Researcher: The target is bacterial 6-carboxy-5,6,7,8-tetrahydropterin synthase: MYEIFVKMHFSSAHRLISYNGECSKLHGHNWEVMVYARTSKLNEIGIALDFKEFKKSVKEEIDKFDHVYLNDLEDYKDMNPTAENIARVLYNTLSKKINTDDIKIHMVEIWESEKQGARYFE

The starting nanobody, numbered sequentially along its chain, is: QVQLQESGGGLVQPGGSLRLSCAASGSTVSDLNMGWYRQDPGKGRELVALIFISGLIVYAGSVKGRFTISRDNAKNTVYLEMSSLKPEDTAVYYCNAGESEEIDEEEAFWGQGTQVTVSS

A model of the two together, with the target as the first chain:
Amino acid sequence: MYEIFVKMHFSSAHRLISYNGECSKLHGHNWEVMVYARTSKLNEIGIALDFKEFKKSVKEEIDKFDHVYLNDLEDYKDMNPTAENIARVLYNTLSKKINTDDIKIHMVEIWESEKQGARYFE
Amino acid sequence: QVQLQESGGGLVQPGGSLRLSCAASGSTVSDLNMGWYRQDPGKGRELVALIFISGLIVYAGSVKGRFTISRDNAKNTVYLEMSSLKPEDTAVYYCNAGESEEIDEEEAFWGQGTQVTVSS
């Protein structure tokens, strides 16, 4: 089994709404994103997935969040844009975009800061 | 005390452009979180664009790619460049400013607003 990954960054702002409808103050983060894909097969030159294509596909989805107030996005209409939920949203959209019979997105990891983050995998 | 004065609103056709200005006094714009909000009659104010003290910029998803916020420290002014305007962009646009690291609209300083009308 081979695992390949790419690291990217985006900047955004969000607020969190409590169960009783109270909101946190609005604040911004520079987010770090790691995306992991797995396969048991390599092509004839020993490559699992072309990193240029992998990075391009990941960037296309991350750019939708970059420089955006996340709470306005449809993805966060029914959920707070927490690191956990951002990871899950990206996992789902990237799986639809990238998965083949042989290559599967394994995990998305989101860092809110250098010291704390969340992972989503299935 | 921070005071804000908006200008640059007006009537424009769909697909048109406008530039809004927010002149600040009583503080330096580089020391402030500043933002643009808009309000339809009978509704609450919604976020359009922010520029944080750090220089981080964010937009509402509905305006990203069409609007640009910027800061001119020499003129102590924040701008909103609006392009590809749509009828749904019609609103009163307000500038605000805050001194805290986090943004709290209830504690912010607000301008009096400038009307933007995009005719159908």

Modeller: All structures and changes in binding discussed here are predictions, not measurements.

Researcher: What does aspartate in place of the binder's Glu105, in CDR3, do?

Modeller: Predicted binding is weaker. Glu105 forms a salt bridge with the target's Arg15, which the shorter aspartate only grazes, so reach may matter. The starting design remains the reference, our best so far.

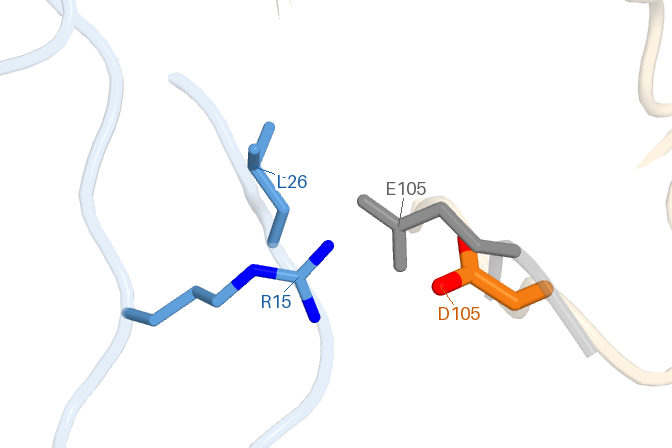
Aspartate in place of Glu105 near Arg15 and Leu26, with the old side chain gray, the new one orange and target residues blue. Dashes in these pictures mark polar contacts in a single prediction; some don't hold up in repeat predictions, and the text doesn't count them.

Researcher: And leucine in place of Phe52 with phenylalanine in place of Leu56, both in CDR2?

Modeller: The pair ranks far lower. In the reference, Phe52 lies against the target's Ala13, Leu26, His27 and Gly28, and Leu56 against Ser11 and Gly28. The variant has no reliable modelled pose, so contacts cannot tell us which substitution is responsible.

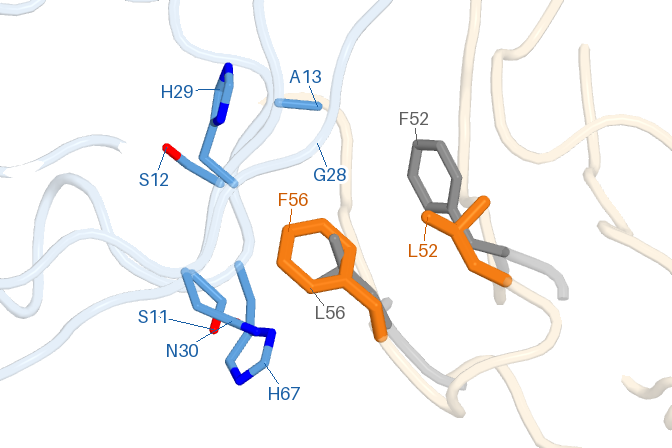
Leucine in place of Phe52 and phenylalanine in place of Leu56, with target residues including Ser11, Ala13 and Gly28.

Researcher: How does tyrosine in place of Ile57, also in CDR2, fare?

Modeller: Predicted affinity increases. The backbone hydrogen bond to the target's His67 persists, and the new ring also rests against that histidine, which plausibly explains the gain. The binder's Leu56 additionally reaches the target's His29. This becomes the reference.

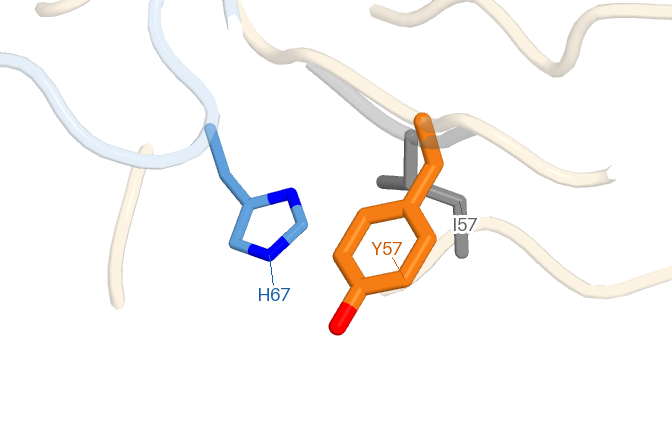
Tyrosine in place of Ile57, beside the target's His67.

Researcher: What about phenylalanine in place of Leu56 on its own?

Modeller: Predicted binding is reduced. The ring keeps leucine's contacts and adds the target's Ser12, but the binder's Phe52 loses Ala13, Leu26 and His27. Extra bulk here seems to unseat the neighbouring ring.

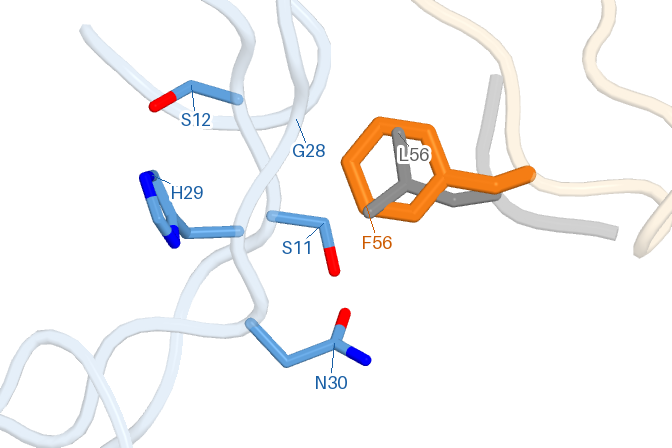
Phenylalanine in place of Leu56, with the target's Ser11, Ser12, Gly28, His29 and Asn30.

Researcher: Suppose we have threonine in place of Tyr57 and, in CDR3, tyrosine in place of Glu102?

Modeller: That ranks lower. Threonine hydrogen-bonds to the target's His67 but lacks the ring's packing. Tyr102 still lies against the target's Lys25 and His27, without glutamate's hydrogen bond to the latter. Either loss could contribute.

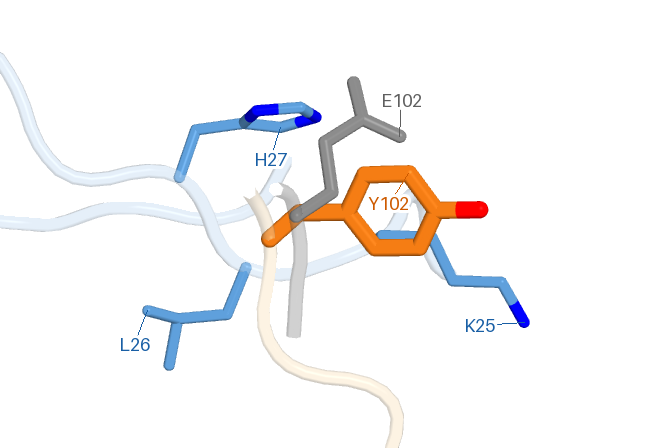
Tyrosine in place of Glu102, near the target's Lys25, Leu26 and His27.

Researcher: What happens with methionine in place of Phe52?

Modeller: Predicted affinity decreases. Of the ring's partners on the target, methionine keeps only Gly28, and the binder's Leu50 also loses the target's Leu26. A flexible hydrophobic chain apparently cannot cover this patch as a flat ring does.

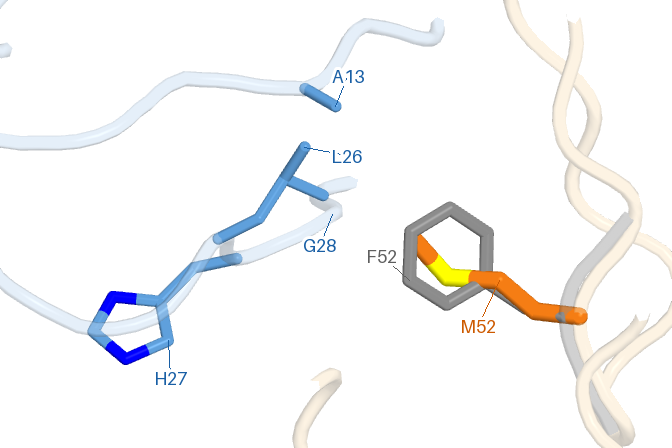
Methionine in place of Phe52, with the target's Ala13, Leu26, His27 and Gly28.

Researcher: And valine in place of Tyr57, together with aspartate in place of Glu105?

Modeller: Predicted binding is weaker. Valine retains only the backbone bond to the target's His67, and the binder's Leu56 slips away from Ser11 and His29. Aspartate does bridge to the target's Arg15 this time, so its shortness need not break that link. Both substitutions may share the cost.

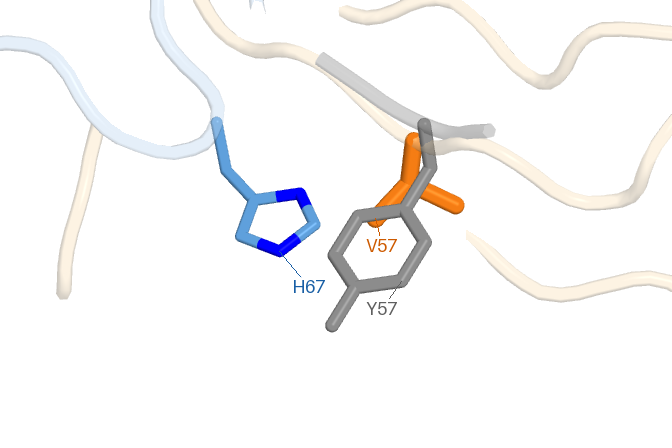
Valine in place of Tyr57, beside the target's His67.

Researcher: How about aspartate in place of Val58, in CDR2, with tryptophan in place of Asp104, in CDR3?

Modeller: This ranks much lower, and no dependable pose emerges. Val58 sits among the target's Ser12, Ala13, His67 and Val68, while Asp104 lies against Lys25. Burying a charge at 58 could be costly, but the tryptophan's effect cannot be separated out.

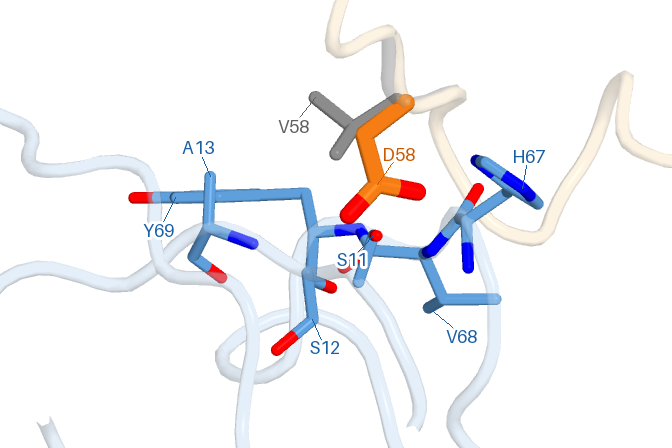
Aspartate in place of Val58, laid onto the earlier design's pose, with target residues including Ser12, Ala13, His67 and Val68.

Researcher: What if it is phenylalanine in place of Val58 and glutamine in place of Asp104?

Modeller: Predicted affinity decreases sharply. Gln104 still touches the target's Lys25. Phe58 gives up Val68 and spreads to Ser11 and Gly28, while the binder's Phe52 loses Ala13, Leu26 and Gly28. The two rings may compete for space, though glutamine could also play a part.

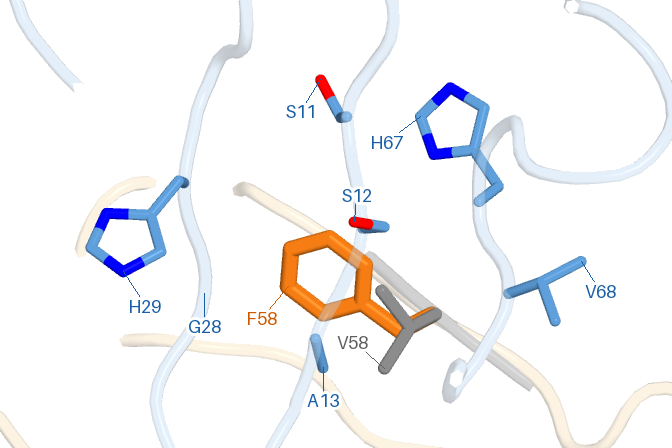
Phenylalanine in place of Val58, with target residues including Ser11, Ala13, Gly28 and Val68.

Researcher: And alanine in place of Val58 with leucine in place of Ile103, in CDR3?

Modeller: Predicted binding is improved, and both carry forward into a new reference. Alanine loses the target's Ser12 but holds Ala13, His67 and Val68. Leu103 preserves the packing and backbone hydrogen bond with the target's Leu26. Nearby, the binder's Asp104 and Glu105 gain hydrogen bonds to Ser24, and Glu105 meets Leu26. CDR3 seems to settle more closely, but neither substitution can be credited alone.

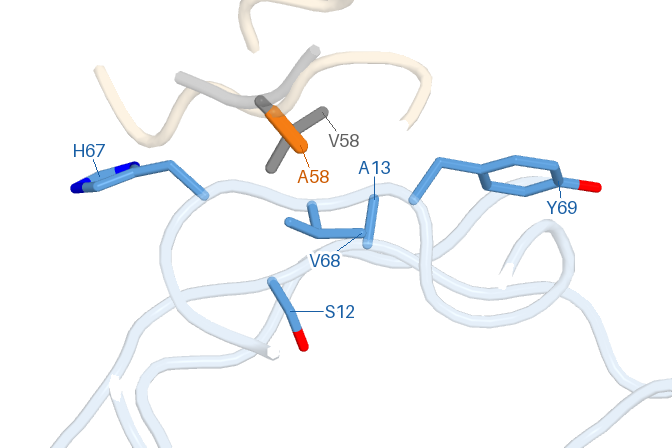
Alanine in place of Val58, with the target's Ser12, Ala13, His67, Val68 and Tyr69.

Researcher: What comes of histidine in place of Leu56 and serine in place of Tyr57?

Modeller: The design ranks far lower, with no trustworthy pose. In the reference, Leu56 covers the target's Ser11, Gly28 and His29, and Tyr57 both packs against and hydrogen-bonds to His67. Swapping these for a polar ring and a small side chain may remove too much packing.

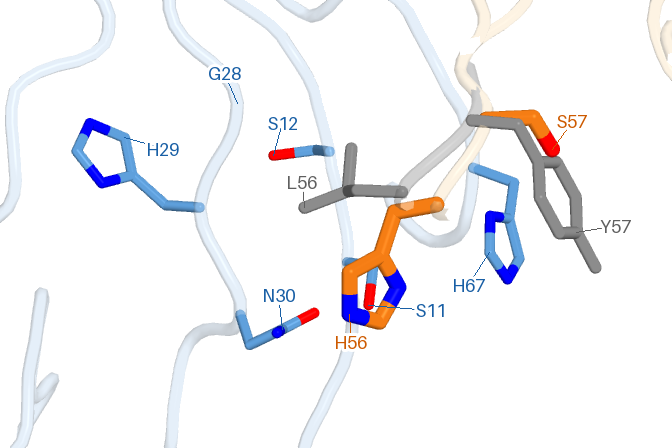
Histidine in place of Leu56 and serine in place of Tyr57, laid onto the earlier design's pose, with target residues including Ser11, Gly28, His29 and His67.

Researcher: What about methionine in place of Glu102?

Modeller: Predicted binding is essentially unchanged, so the reference stays. Methionine keeps the target's Lys25 and His27 and adds Leu26, to no evident benefit. A negative charge appears unnecessary here.

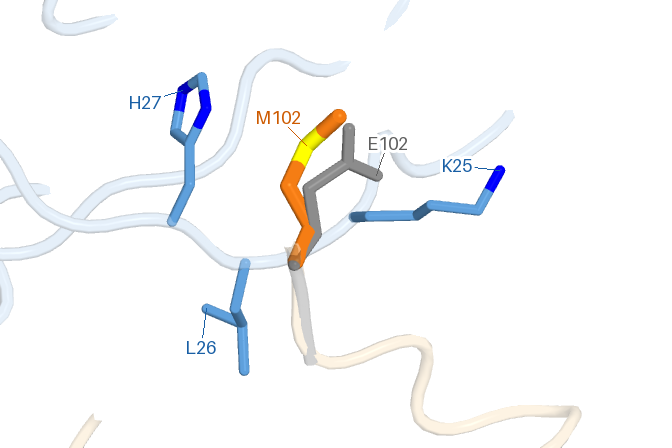
Methionine in place of Glu102, near the target's Lys25, Leu26 and His27.

Researcher: And leucine in place of Phe52, by itself?

Modeller: Predicted binding is reduced. Leucine leaves the target's Ala13, Leu26 and His27 and only brushes Gly28. The CDR3 hydrogen bonds to the target's Ser24 vanish too, suggesting that the ring helps seat both loops.

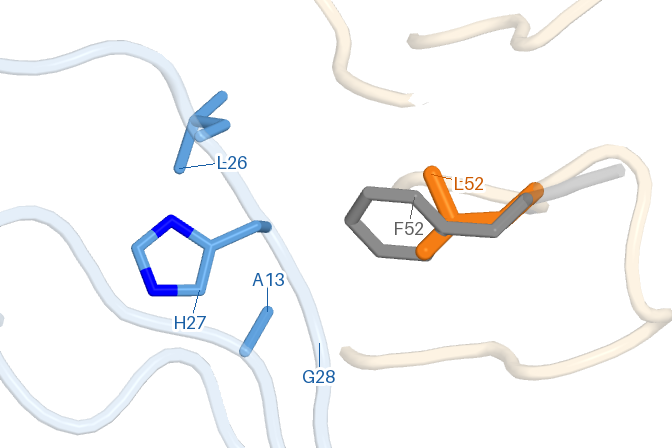
Leucine in place of Phe52, with the target's Ala13, Leu26, His27 and Gly28.

Researcher: How does isoleucine in place of Leu56 compare?

Modeller: Predicted binding is stronger, making this the reference. Isoleucine keeps the target's Gly28 and His29 and trades Ser11 for Asn30. Its size matches leucine's, so branching closer to the backbone may simply fit this strand better without crowding the binder's Phe52.

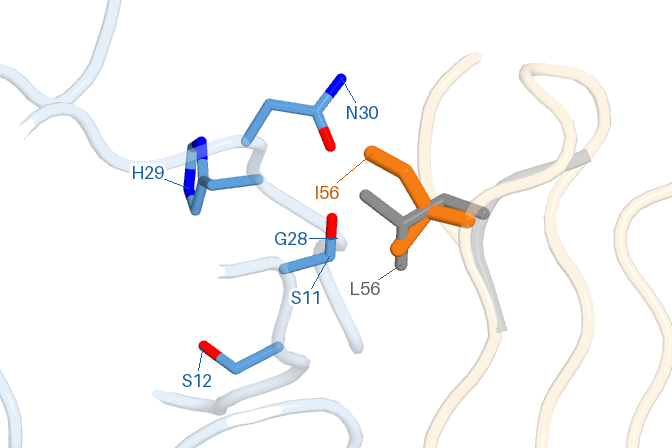
Isoleucine in place of Leu56, with the target's Ser11, Ser12, Gly28, His29 and Asn30.

Researcher: What does serine in place of Glu102 do?

Modeller: It ranks about level and is not kept. In this reference Glu102 forms a salt bridge with the target's Lys25. Serine loses that but still touches Lys25 and His27, so the bridge seems to add little.

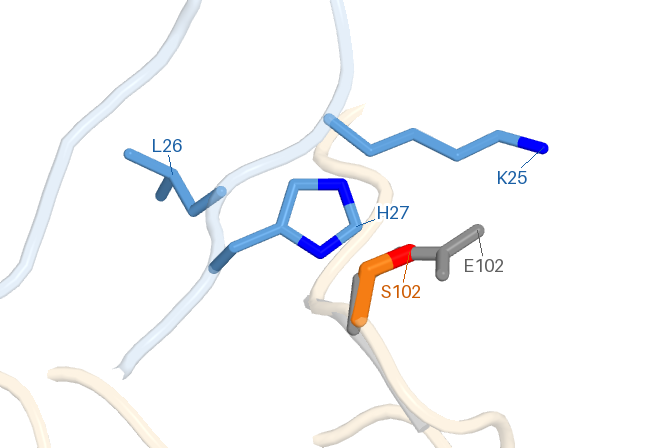
Serine in place of Glu102, near the target's Lys25, Leu26 and His27.

Researcher: And aspartate in place of Glu102?

Modeller: Predicted affinity is about the same, and glutamate stays. Aspartate lets go of the target's Lys25, keeps its packing with His27 and hydrogen-bonds to it. The position appears tolerant of quite different side chains.

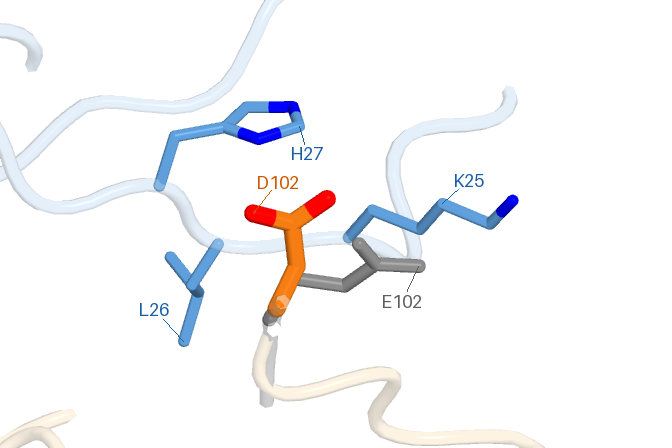
Aspartate in place of Glu102, near the target's Lys25, Leu26 and His27.

Researcher: What about asparagine in place of Phe52 with threonine in place of Tyr59, in CDR2?

Modeller: Predicted binding is much weaker. Thr59 preserves the backbone hydrogen bonds to the target's His67 and Tyr69. Asn52, however, makes only glancing contact with Gly28, and CDR3 loses its bonds to Ser24. That resembles the leucine round at 52, although threonine may add to the loss.

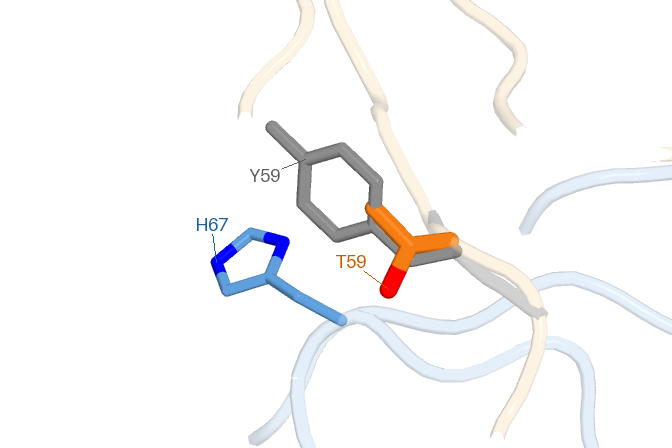
Threonine in place of Tyr59, beside the target's His67.

Researcher: And tyrosine in place of Phe52 with serine in place of Tyr59?

Modeller: Predicted binding is greatly reduced. Ser59 keeps the same backbone bonds. Tyr52 hydrogen-bonds to the backbone of the target's Leu26 but packs only against Gly28, and CDR3 again loses its bonds to Ser24. The hydroxyl may pull the ring out of position, though serine's share is unknown.

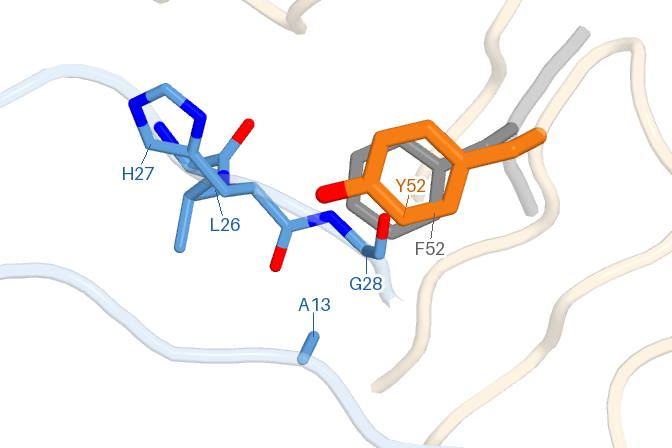
Tyrosine in place of Phe52, with the target's Ala13, Leu26, His27 and Gly28.

Researcher: Which design is best overall?

Modeller: The one carrying isoleucine in place of Leu56, tyrosine in place of Ile57, alanine in place of Val58 and leucine in place of Ile103. It ranks far higher than the start, with a confidently predicted interface: QVQLQESGGGLVQPGGSLRLSCAASGSTVSDLNMGWYRQDPGKGRELVALIFISGIYAYAGSVKGRFTISRDNAKNTVYLEMSSLKPEDTAVYYCNAGESEELDEEEAFWGQGTQVTVSS

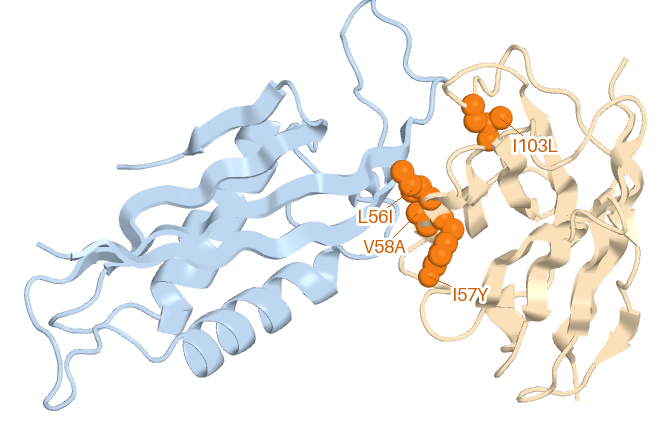
The final complex, target pale blue and binder pale orange, with side chains that differ from the start as orange spheres.

Researcher: What does this target want from a binder?

Modeller: The predictions favor a closely fitted CDR2: phenylalanine at 52 over the target's Ala13 and Leu26 to Gly28, isoleucine at 56 along Gly28 to Asn30, and tyrosine at 57 against His67. Backbone bonds from 57 and 59 hold His67 and Tyr69, and the framework's Lys64 bonds to the backbone of the target's Asp63 and Asp66.

They also favor a small alanine at 58 paired with leucine at 103, which lies against the target's Leu26, and glutamate at 105 to reach Arg15. Position 102 accepts glutamate, aspartate, serine or methionine about equally.

They argue against replacing Phe52, putting a ring at 56 and, less certainly because those substitutions come in pairs, shrinking Tyr57 or adding bulk or charge at 58. A new contact seems a poor trade whenever it unseats Phe52.